User: The target is the FAD assembly factor SdhE from Rhodospirillales, and the binder is a minibinder. Here are the two sequences.
Target: MAESLDIRRKRLKLLSHQRGMLETSLLLRAFAERFLPDLNADGLDRYEAVVDALDNDLMDWIVGKTPPPAHIDPGIIEIIKNIRNET
Starting binder: DEEERLRRRFKRLVRMAARLLKRIAKQAKNPQELESKADFTLQLFRRLMKREVDEHSDEESEEEYEEEFEEAMKRMKKYAKKEIKEREEREEQ

In silico complex, binder last:
Amino acid sequence: MAESLDIRRKRLKLLSHQRGMLETSLLLRAFAERFLPDLNADGLDRYEAVVDALDNDLMDWIVGKTPPPAHIDPGIIEIIKNIRNET
Amino acid sequence: DEEERLRRRFKRLVRMAARLLKRIAKQAKNPQELESKADFTLQLFRRLMKREVDEHSDEESEEEYEEEFEEAMKRMKKYAKKEIKEREEREEQ
């Protein structure tokens, strides 16, 4: 049976916390807190692809060193950039 | 003052969404991909806008910001669809 959306959201929140790089962990935690409750299955698919990315690749996209590849949703990356720029 | 700061943040959010939709339109392979990525992007930015406005304005102003945002999104999506249509026409020549 497929994983329920609520279980999936909890799993993705946990994975957002458990990263080796502190900055990506903080940024993904913030995104997850703000947005995951409102995402349907398609939105969770898009976020999971970001969570599966390597920390170094994720940071390169966030700082603008390289554009995200086609399988990485550009809206999620842009929101994370916005989170990073908040002070 | 606080209303002026909120106005600037709102305009910044609209500009961010517009730039991103322009990029999506240039990169999308077909209208279905454009629609999918644009709709998801606008959902995210609508959430951001609503949080900013809810935290910093009264209920009357909130409705005005929401209406302005929805009009801007409608325009942005219209321009994005026009861009992909024009690209398809050029590629046929």

Model: Structures and outcomes here are all computed: each effect is read from a structure prediction model's view of the interface, and no experiment has confirmed any of them.

User: Begin with R12Y + L20F + R47K. What do those residues do beforehand?

Model: R12 and L20 sit on the binder's first helix, R12 only grazing the target's N82 and L20 resting against the target's P74 and E78. R47, on the second helix, forms a salt bridge with the target's D38, hydrogen-bonds to the backbone of R34 and lies against F35. Together the three mutations are predicted to be strongly harmful, so the start remains the best design so far. Y12 finds a hydrogen bond to N85 and K47 keeps the salt bridge, but K47 loses F35 and the R34 backbone. That lost contact may matter, though three simultaneous mutations can't be told apart.

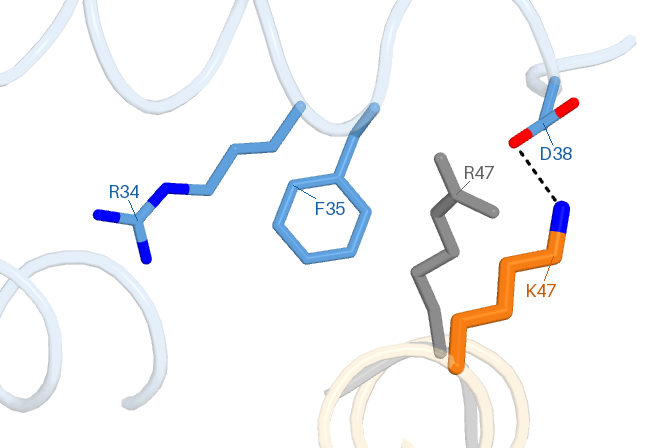
R47K on the binder, with the old side chain in gray, the new one in orange and the target's R34, F35 and D38 in blue. Dashes in these pictures mark polar contacts in a single prediction; a bond that most other predictions lack is treated as absent in the text.

User: Next, L44D + R51E, both on the second helix.

Model: L44 is buried among the target's F35, G75, I76 and I79. R51 lies along the target's R34, an uncomfortable pairing of like charges. The design underperforms badly in silico and is not kept. The model no longer places the binder with confidence, so there are no new contacts to read. A likely reason is D44, which would put a negative charge among greasy side chains, but R51E isn't tested separately.

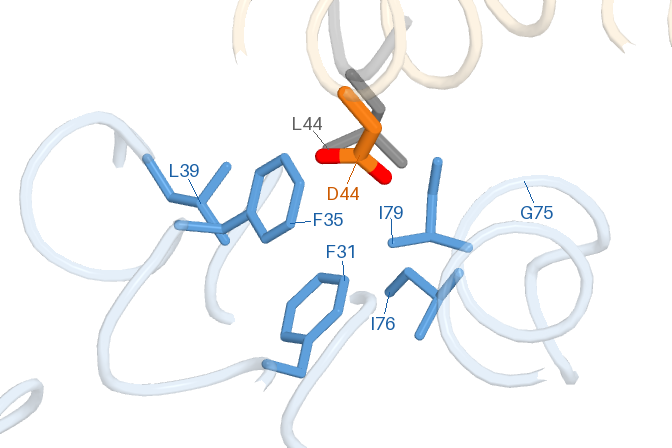
L44D laid onto the earlier design's pose, near the target's F31, F35, L39, G75, I76 and I79.

User: What about staying nonpolar, with L20I + F40L + L48M?

Model: L20 touches the target's P74 and E78. F40, on the second helix, covers a wider patch: L39, G43, R46, D73 and I76. L48, one turn on from L44, meets F35 and I79. The modelled interface deteriorates sharply, and the best design so far stands. I20 and M48 keep their old contacts and each adds one, whereas L40 loses L39 and D73. The smaller, ring-free side chain at 40 is a plausible weak point, although the mutations came as a set.

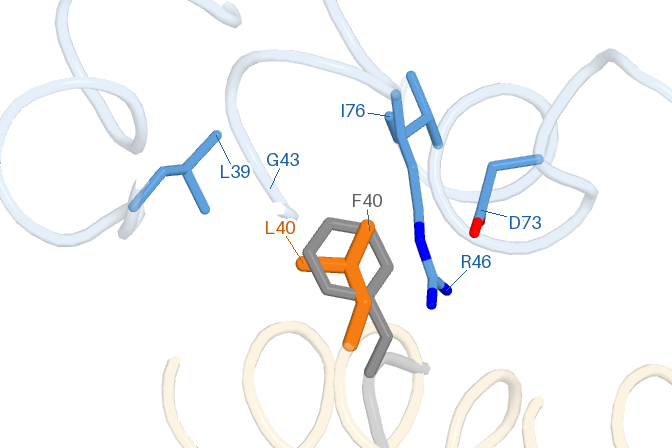
F40L beside the target's L39, G43, R46, D73 and I76.

User: Then Q43P + L48D + R51M, again from the start.

Model: Q43 hydrogen-bonds to the backbone of the target's D38, L48 lies against F35 and I79, and R51 runs alongside R34. This design is predicted to destabilize the complex severely, and it is dropped. No reliable placement remains, so the new contacts are unknown. D48 would set a charge against two nonpolar target residues, which may explain much of the loss, but the other two mutations could share the blame.

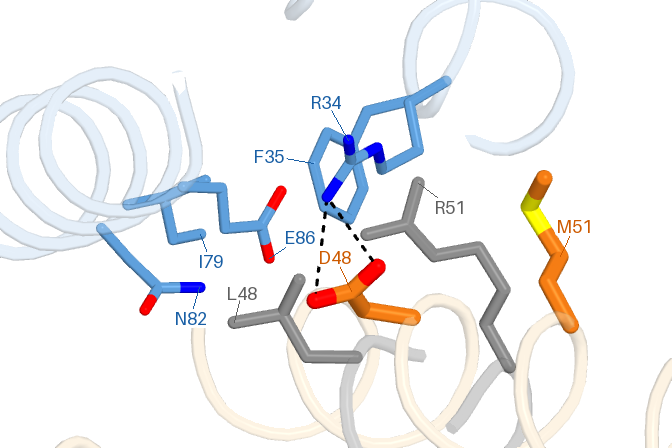
L48D and R51M near the target's R34, F35, I79, N82 and E86.

User: And L20K + F40L?

Model: L20 contacts the target's P74 and E78, and F40 spans L39, G43, R46, D73 and I76. The pair is predicted to diminish binding greatly, leaving the start in front. Again the model settles on no trustworthy pose. F40L now appears in two failing designs, which fits a need for a large aromatic side chain there, but L20K changes size and charge at the same time, so the case isn't closed.

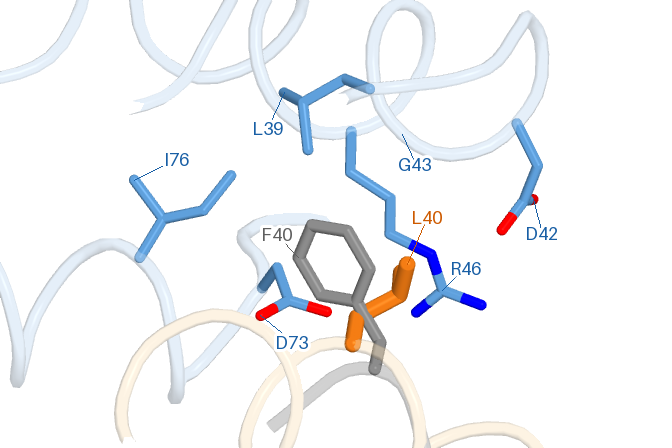
F40L laid onto the earlier design's pose, near the target's L39, D42, G43, R46, D73 and I76.

User: Now a single mutation, R47I. It gives up a salt bridge to D38, doesn't it?

Model: It does, along with the hydrogen bond to the backbone of the target's R34; R47 also touches F35. The mutation is predicted to boost binding, and the design carrying I47 becomes the best so far. I47 keeps contact with F35 and D38, while the neighbouring R51 picks up a hydrogen bond to R34's backbone. A nonpolar side chain probably suits F35 better, and here that seems to outweigh the lost charge pairing.

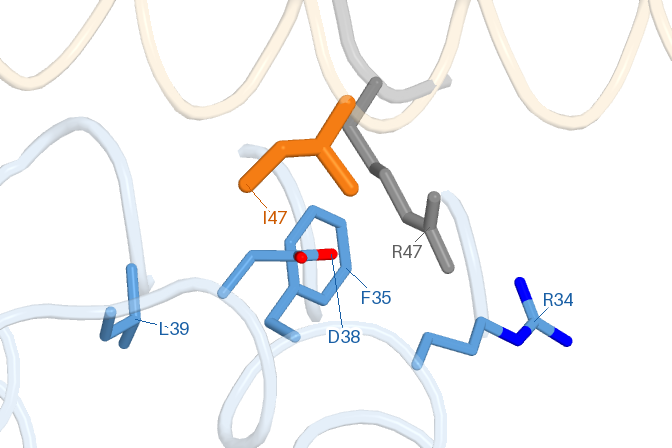
R47I beside the target's R34, F35, D38 and L39.

User: With I47 in place, how does R12L + S36M + L48M do?

Model: R12 now hydrogen-bonds to the target's N82, S36 at the start of the second helix hydrogen-bonds to R46, and L48 touches F35 and I79. The design is predicted to be far worse, so I47 alone is carried forward. L12 has no lasting contact, M36 only brushes R46, and M48 keeps both of its partners. Nearby, K37 loses its contacts with A70 and P74. The likeliest cost is polar: neither leucine nor methionine replaces those side-chain hydrogen bonds.

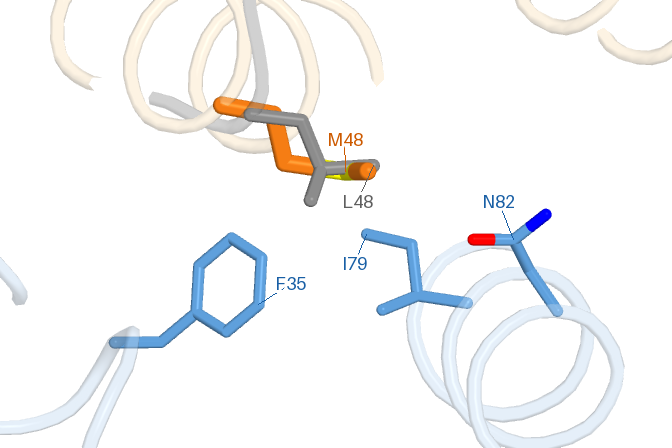
L48M beside the target's F35, I79 and N82.

User: R5E reverses a charge near the start of the first helix. Does it register?

Model: R5 has no lasting contact with the target. The mutation is predicted to be harmless, with no real change, and it isn't carried forward. E5 doesn't reach the target either, which fits the flat result.

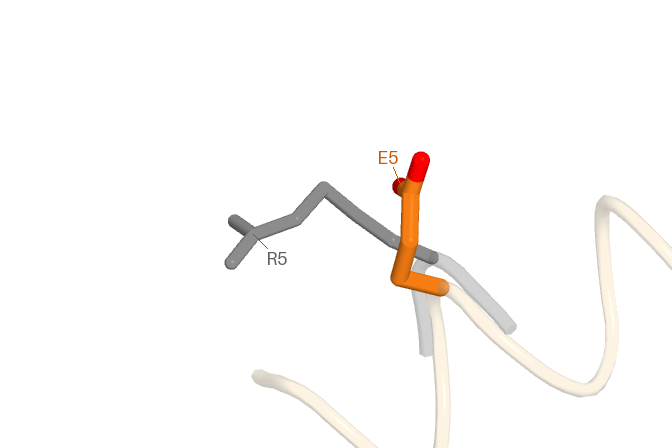
R5E, with no target residue close enough to be drawn.

User: Try L20V + F45Y + I47A.

Model: L20 touches the target's P74 and E78, F45 on the second helix covers I79, and I47 meets F35 and D38. The modelled interface deteriorates markedly, and the best design so far is unchanged. The whole pose shifts. Y45 keeps I79 and gains a hydrogen bond to N82, but V20 leaves P74 and A47 leaves F35. Two side chains have become smaller and may fill their places less well; which one counts more is unclear.

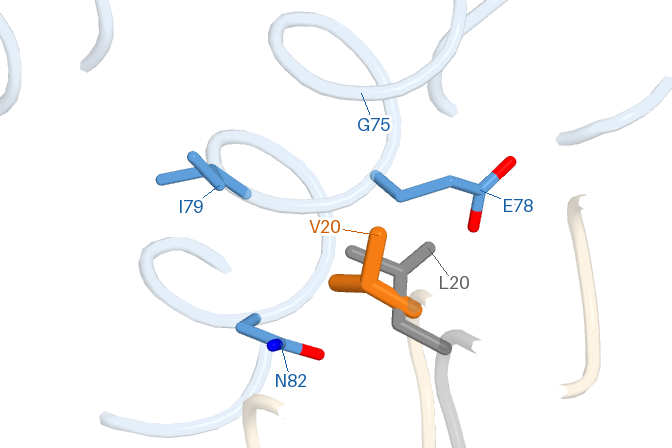
L20V in the new pose, with the old binder laid onto it, near the target's G75, E78, I79 and N82.

User: M16R puts a positive charge mid-way along the first helix. What is there to meet it?

Model: M16 rests on the target's N82, with the acidic E78 nearby. The mutation makes essentially no difference in silico, so M16 stays for now. R16 does form a salt bridge with E78 and a hydrogen bond to N82. Perhaps these add little because the binder's R23 already pairs with E78.

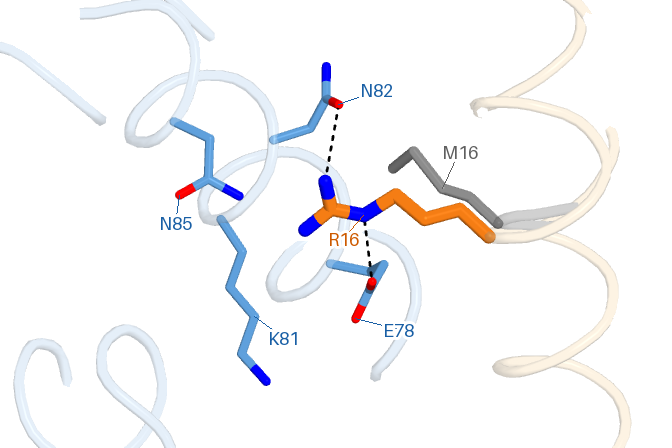
M16R near the target's E78, K81, N82 and N85.

User: Then R12E + L44A + L48F.

Model: R12 hydrogen-bonds to the target's N82, L44 sits among F35, G75, I76 and I79, and L48 touches F35 and I79. The combination is predicted to be severely harmful and is set aside. No dependable pose survives to show new contacts. A44 is probably too small to fill the space leucine occupies, though R12E and L48F may contribute.

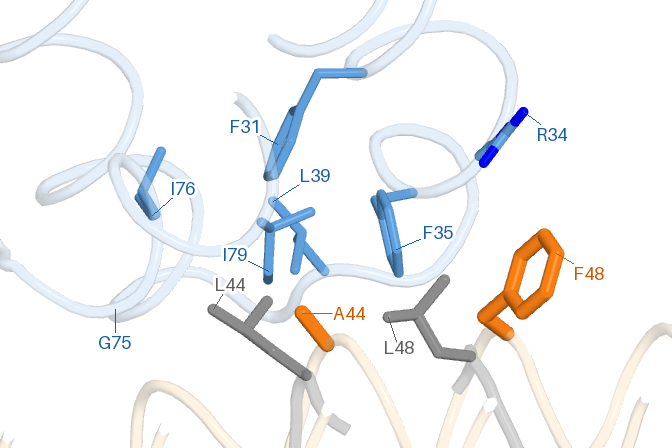
L44A and L48F near the target's F31, R34, F35, L39, G75, I76 and I79.

User: E2K + E67K swaps charge on the first and third helices.

Model: Neither glutamate has a lasting contact with the target. The predicted effect is neutral, and the best design so far keeps both. The lysines don't engage the target either, so there is little at the interface for the charge reversal to alter.

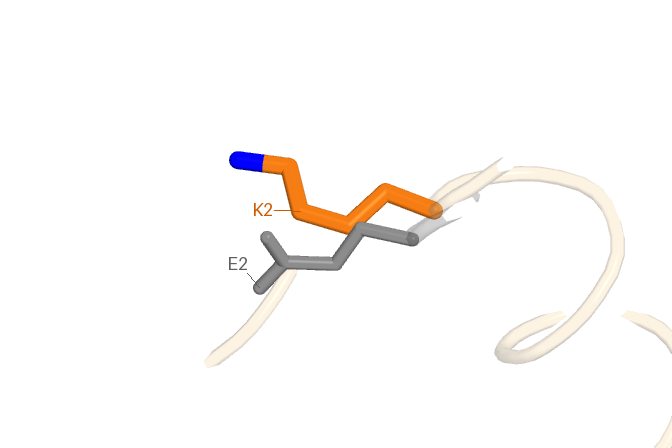
E2K, with no target residue close enough to be drawn.

User: How about M16T + L44V?

Model: M16 lies on the target's N82, and L44 contacts F35, G75, I76 and I79. This design underperforms heavily in silico and isn't kept. The model gives no pose worth reading. Valine is nonpolar but smaller than leucine, so it may leave the site partly empty; M16T clouds that reading.

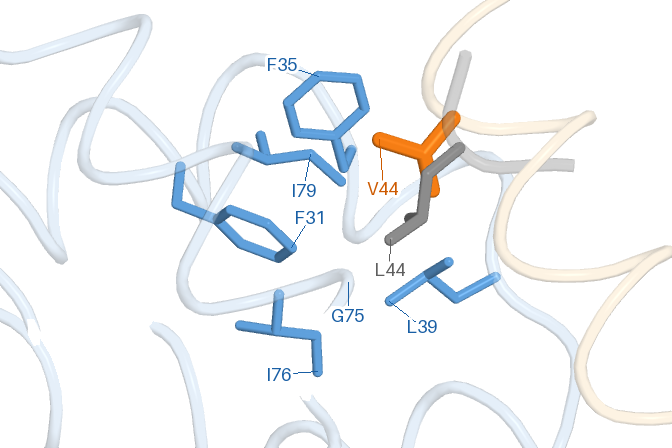
L44V near the target's F31, F35, L39, G75, I76 and I79.

User: And R9K, a like-for-like charge on the first helix?

Model: R9 makes no lasting contact with the target. The mutation is predicted to be harmless, neither gaining nor losing ground, and R9 stays. K9 has the same charge and is equally remote from the target, so a flat result is unsurprising.

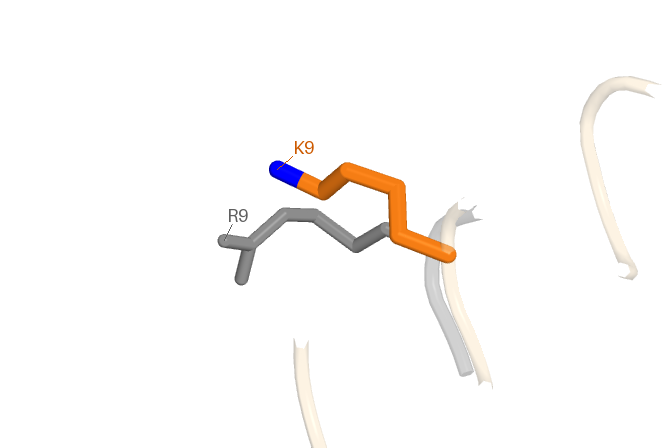
R9K, with no target residue close enough to be drawn.

User: M16R comes back, in M16R + L48A + E70D.

Model: M16 touches the target's N82, L48 touches F35 and I79, and E70 on the third helix has no lasting contact. The trio is predicted to stabilize the complex and becomes the best design so far. R16 pairs with E78 again, A48 keeps F35 but gives up I79, and F45 now reaches E78 as well. Since M16R alone changes nothing, the gain needs L48A, E70D or the combination. Perhaps the smaller A48 relieves crowding, but the contacts don't settle it.

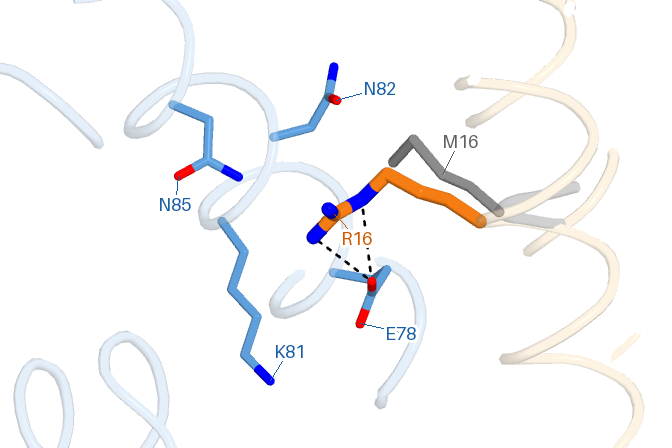
M16R near the target's E78, K81, N82 and N85.

User: From there, Q32A + F69A.

Model: Q32 begins the second helix and F69 lies on the third; neither has a lasting contact with the target. The design outperforms its parent in silico, so both alanines are carried forward. They touch nothing on the target themselves. Elsewhere, R16 gains K81 and a hydrogen bond to N82, and K37 regains its bond to A70's backbone, while Q43 loses its bond to D38's backbone. The contacts don't clearly explain the gain, nor which alanine matters.

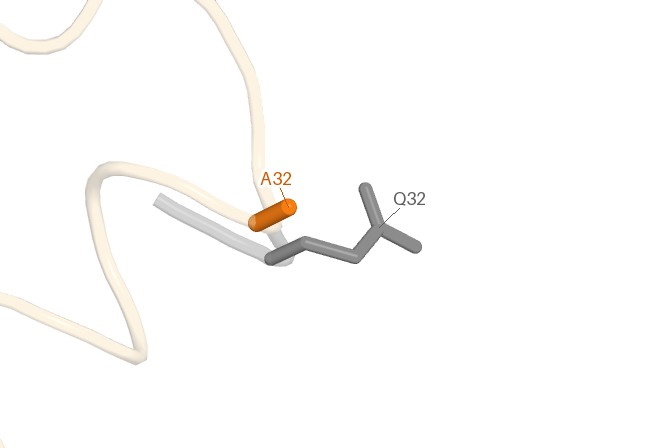
Q32A, with no target residue close enough to be drawn.

User: So which design ends up best overall?

Model: This last one, carrying Q32A + F69A on top of R47I and M16R + L48A + E70D. It is predicted to be far better than the start.
Final binder: DEEERLRRRFKRLVRRAARLLKRIAKQAKNPAELESKADFTLQLFRIAMKREVDEHSDEESEEEYEEEADEAMKRMKKYAKKEIKEREEREEQ

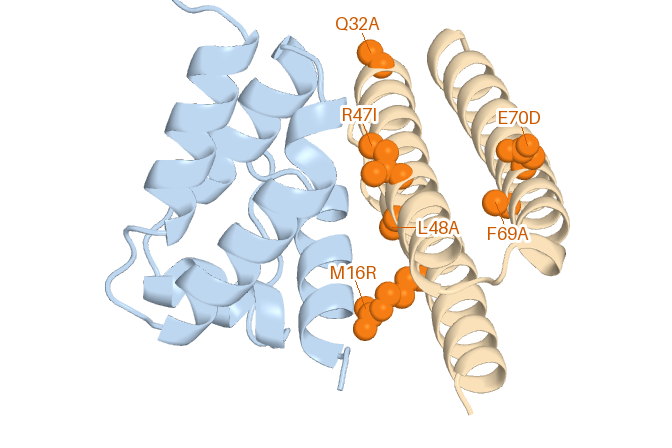
The whole final complex, with the target in pale blue, the binder in pale orange and the side chains that differ from the start as orange spheres.

User: What does this target want from a binder?

Model: The predictions favor a nonpolar face on the second helix. Position 44 carries its centre, against the target's F35, I76 and I79, and leucine is favored: aspartate, alanine and valine all appear in failing designs, though never alone. Position 40 favors phenylalanine over leucine, with the same caveat. At 47, isoleucine beats arginine in a clean single test, and the designs with lysine or alanine there, which lose F35, do poorly. Position 48 accepts alanine in the improved designs, while aspartate, methionine and phenylalanine occur only in failing sets.

On the first helix, leucine at 20 is the safe choice, since every replacement sits in a failing combination. Around it, polar partners suit the target's edge: R23 and R16 for E78, R12 for N82, and S36 on the second helix for R46. Still, R16 alone brings no gain, so an extra salt bridge isn't automatically worth much.

The predictions advise against charge at 44 or 48 and against trimming 44. Mutations far from the target are mostly neutral, yet Q32A + F69A shows they can sometimes help for reasons the contacts don't reveal.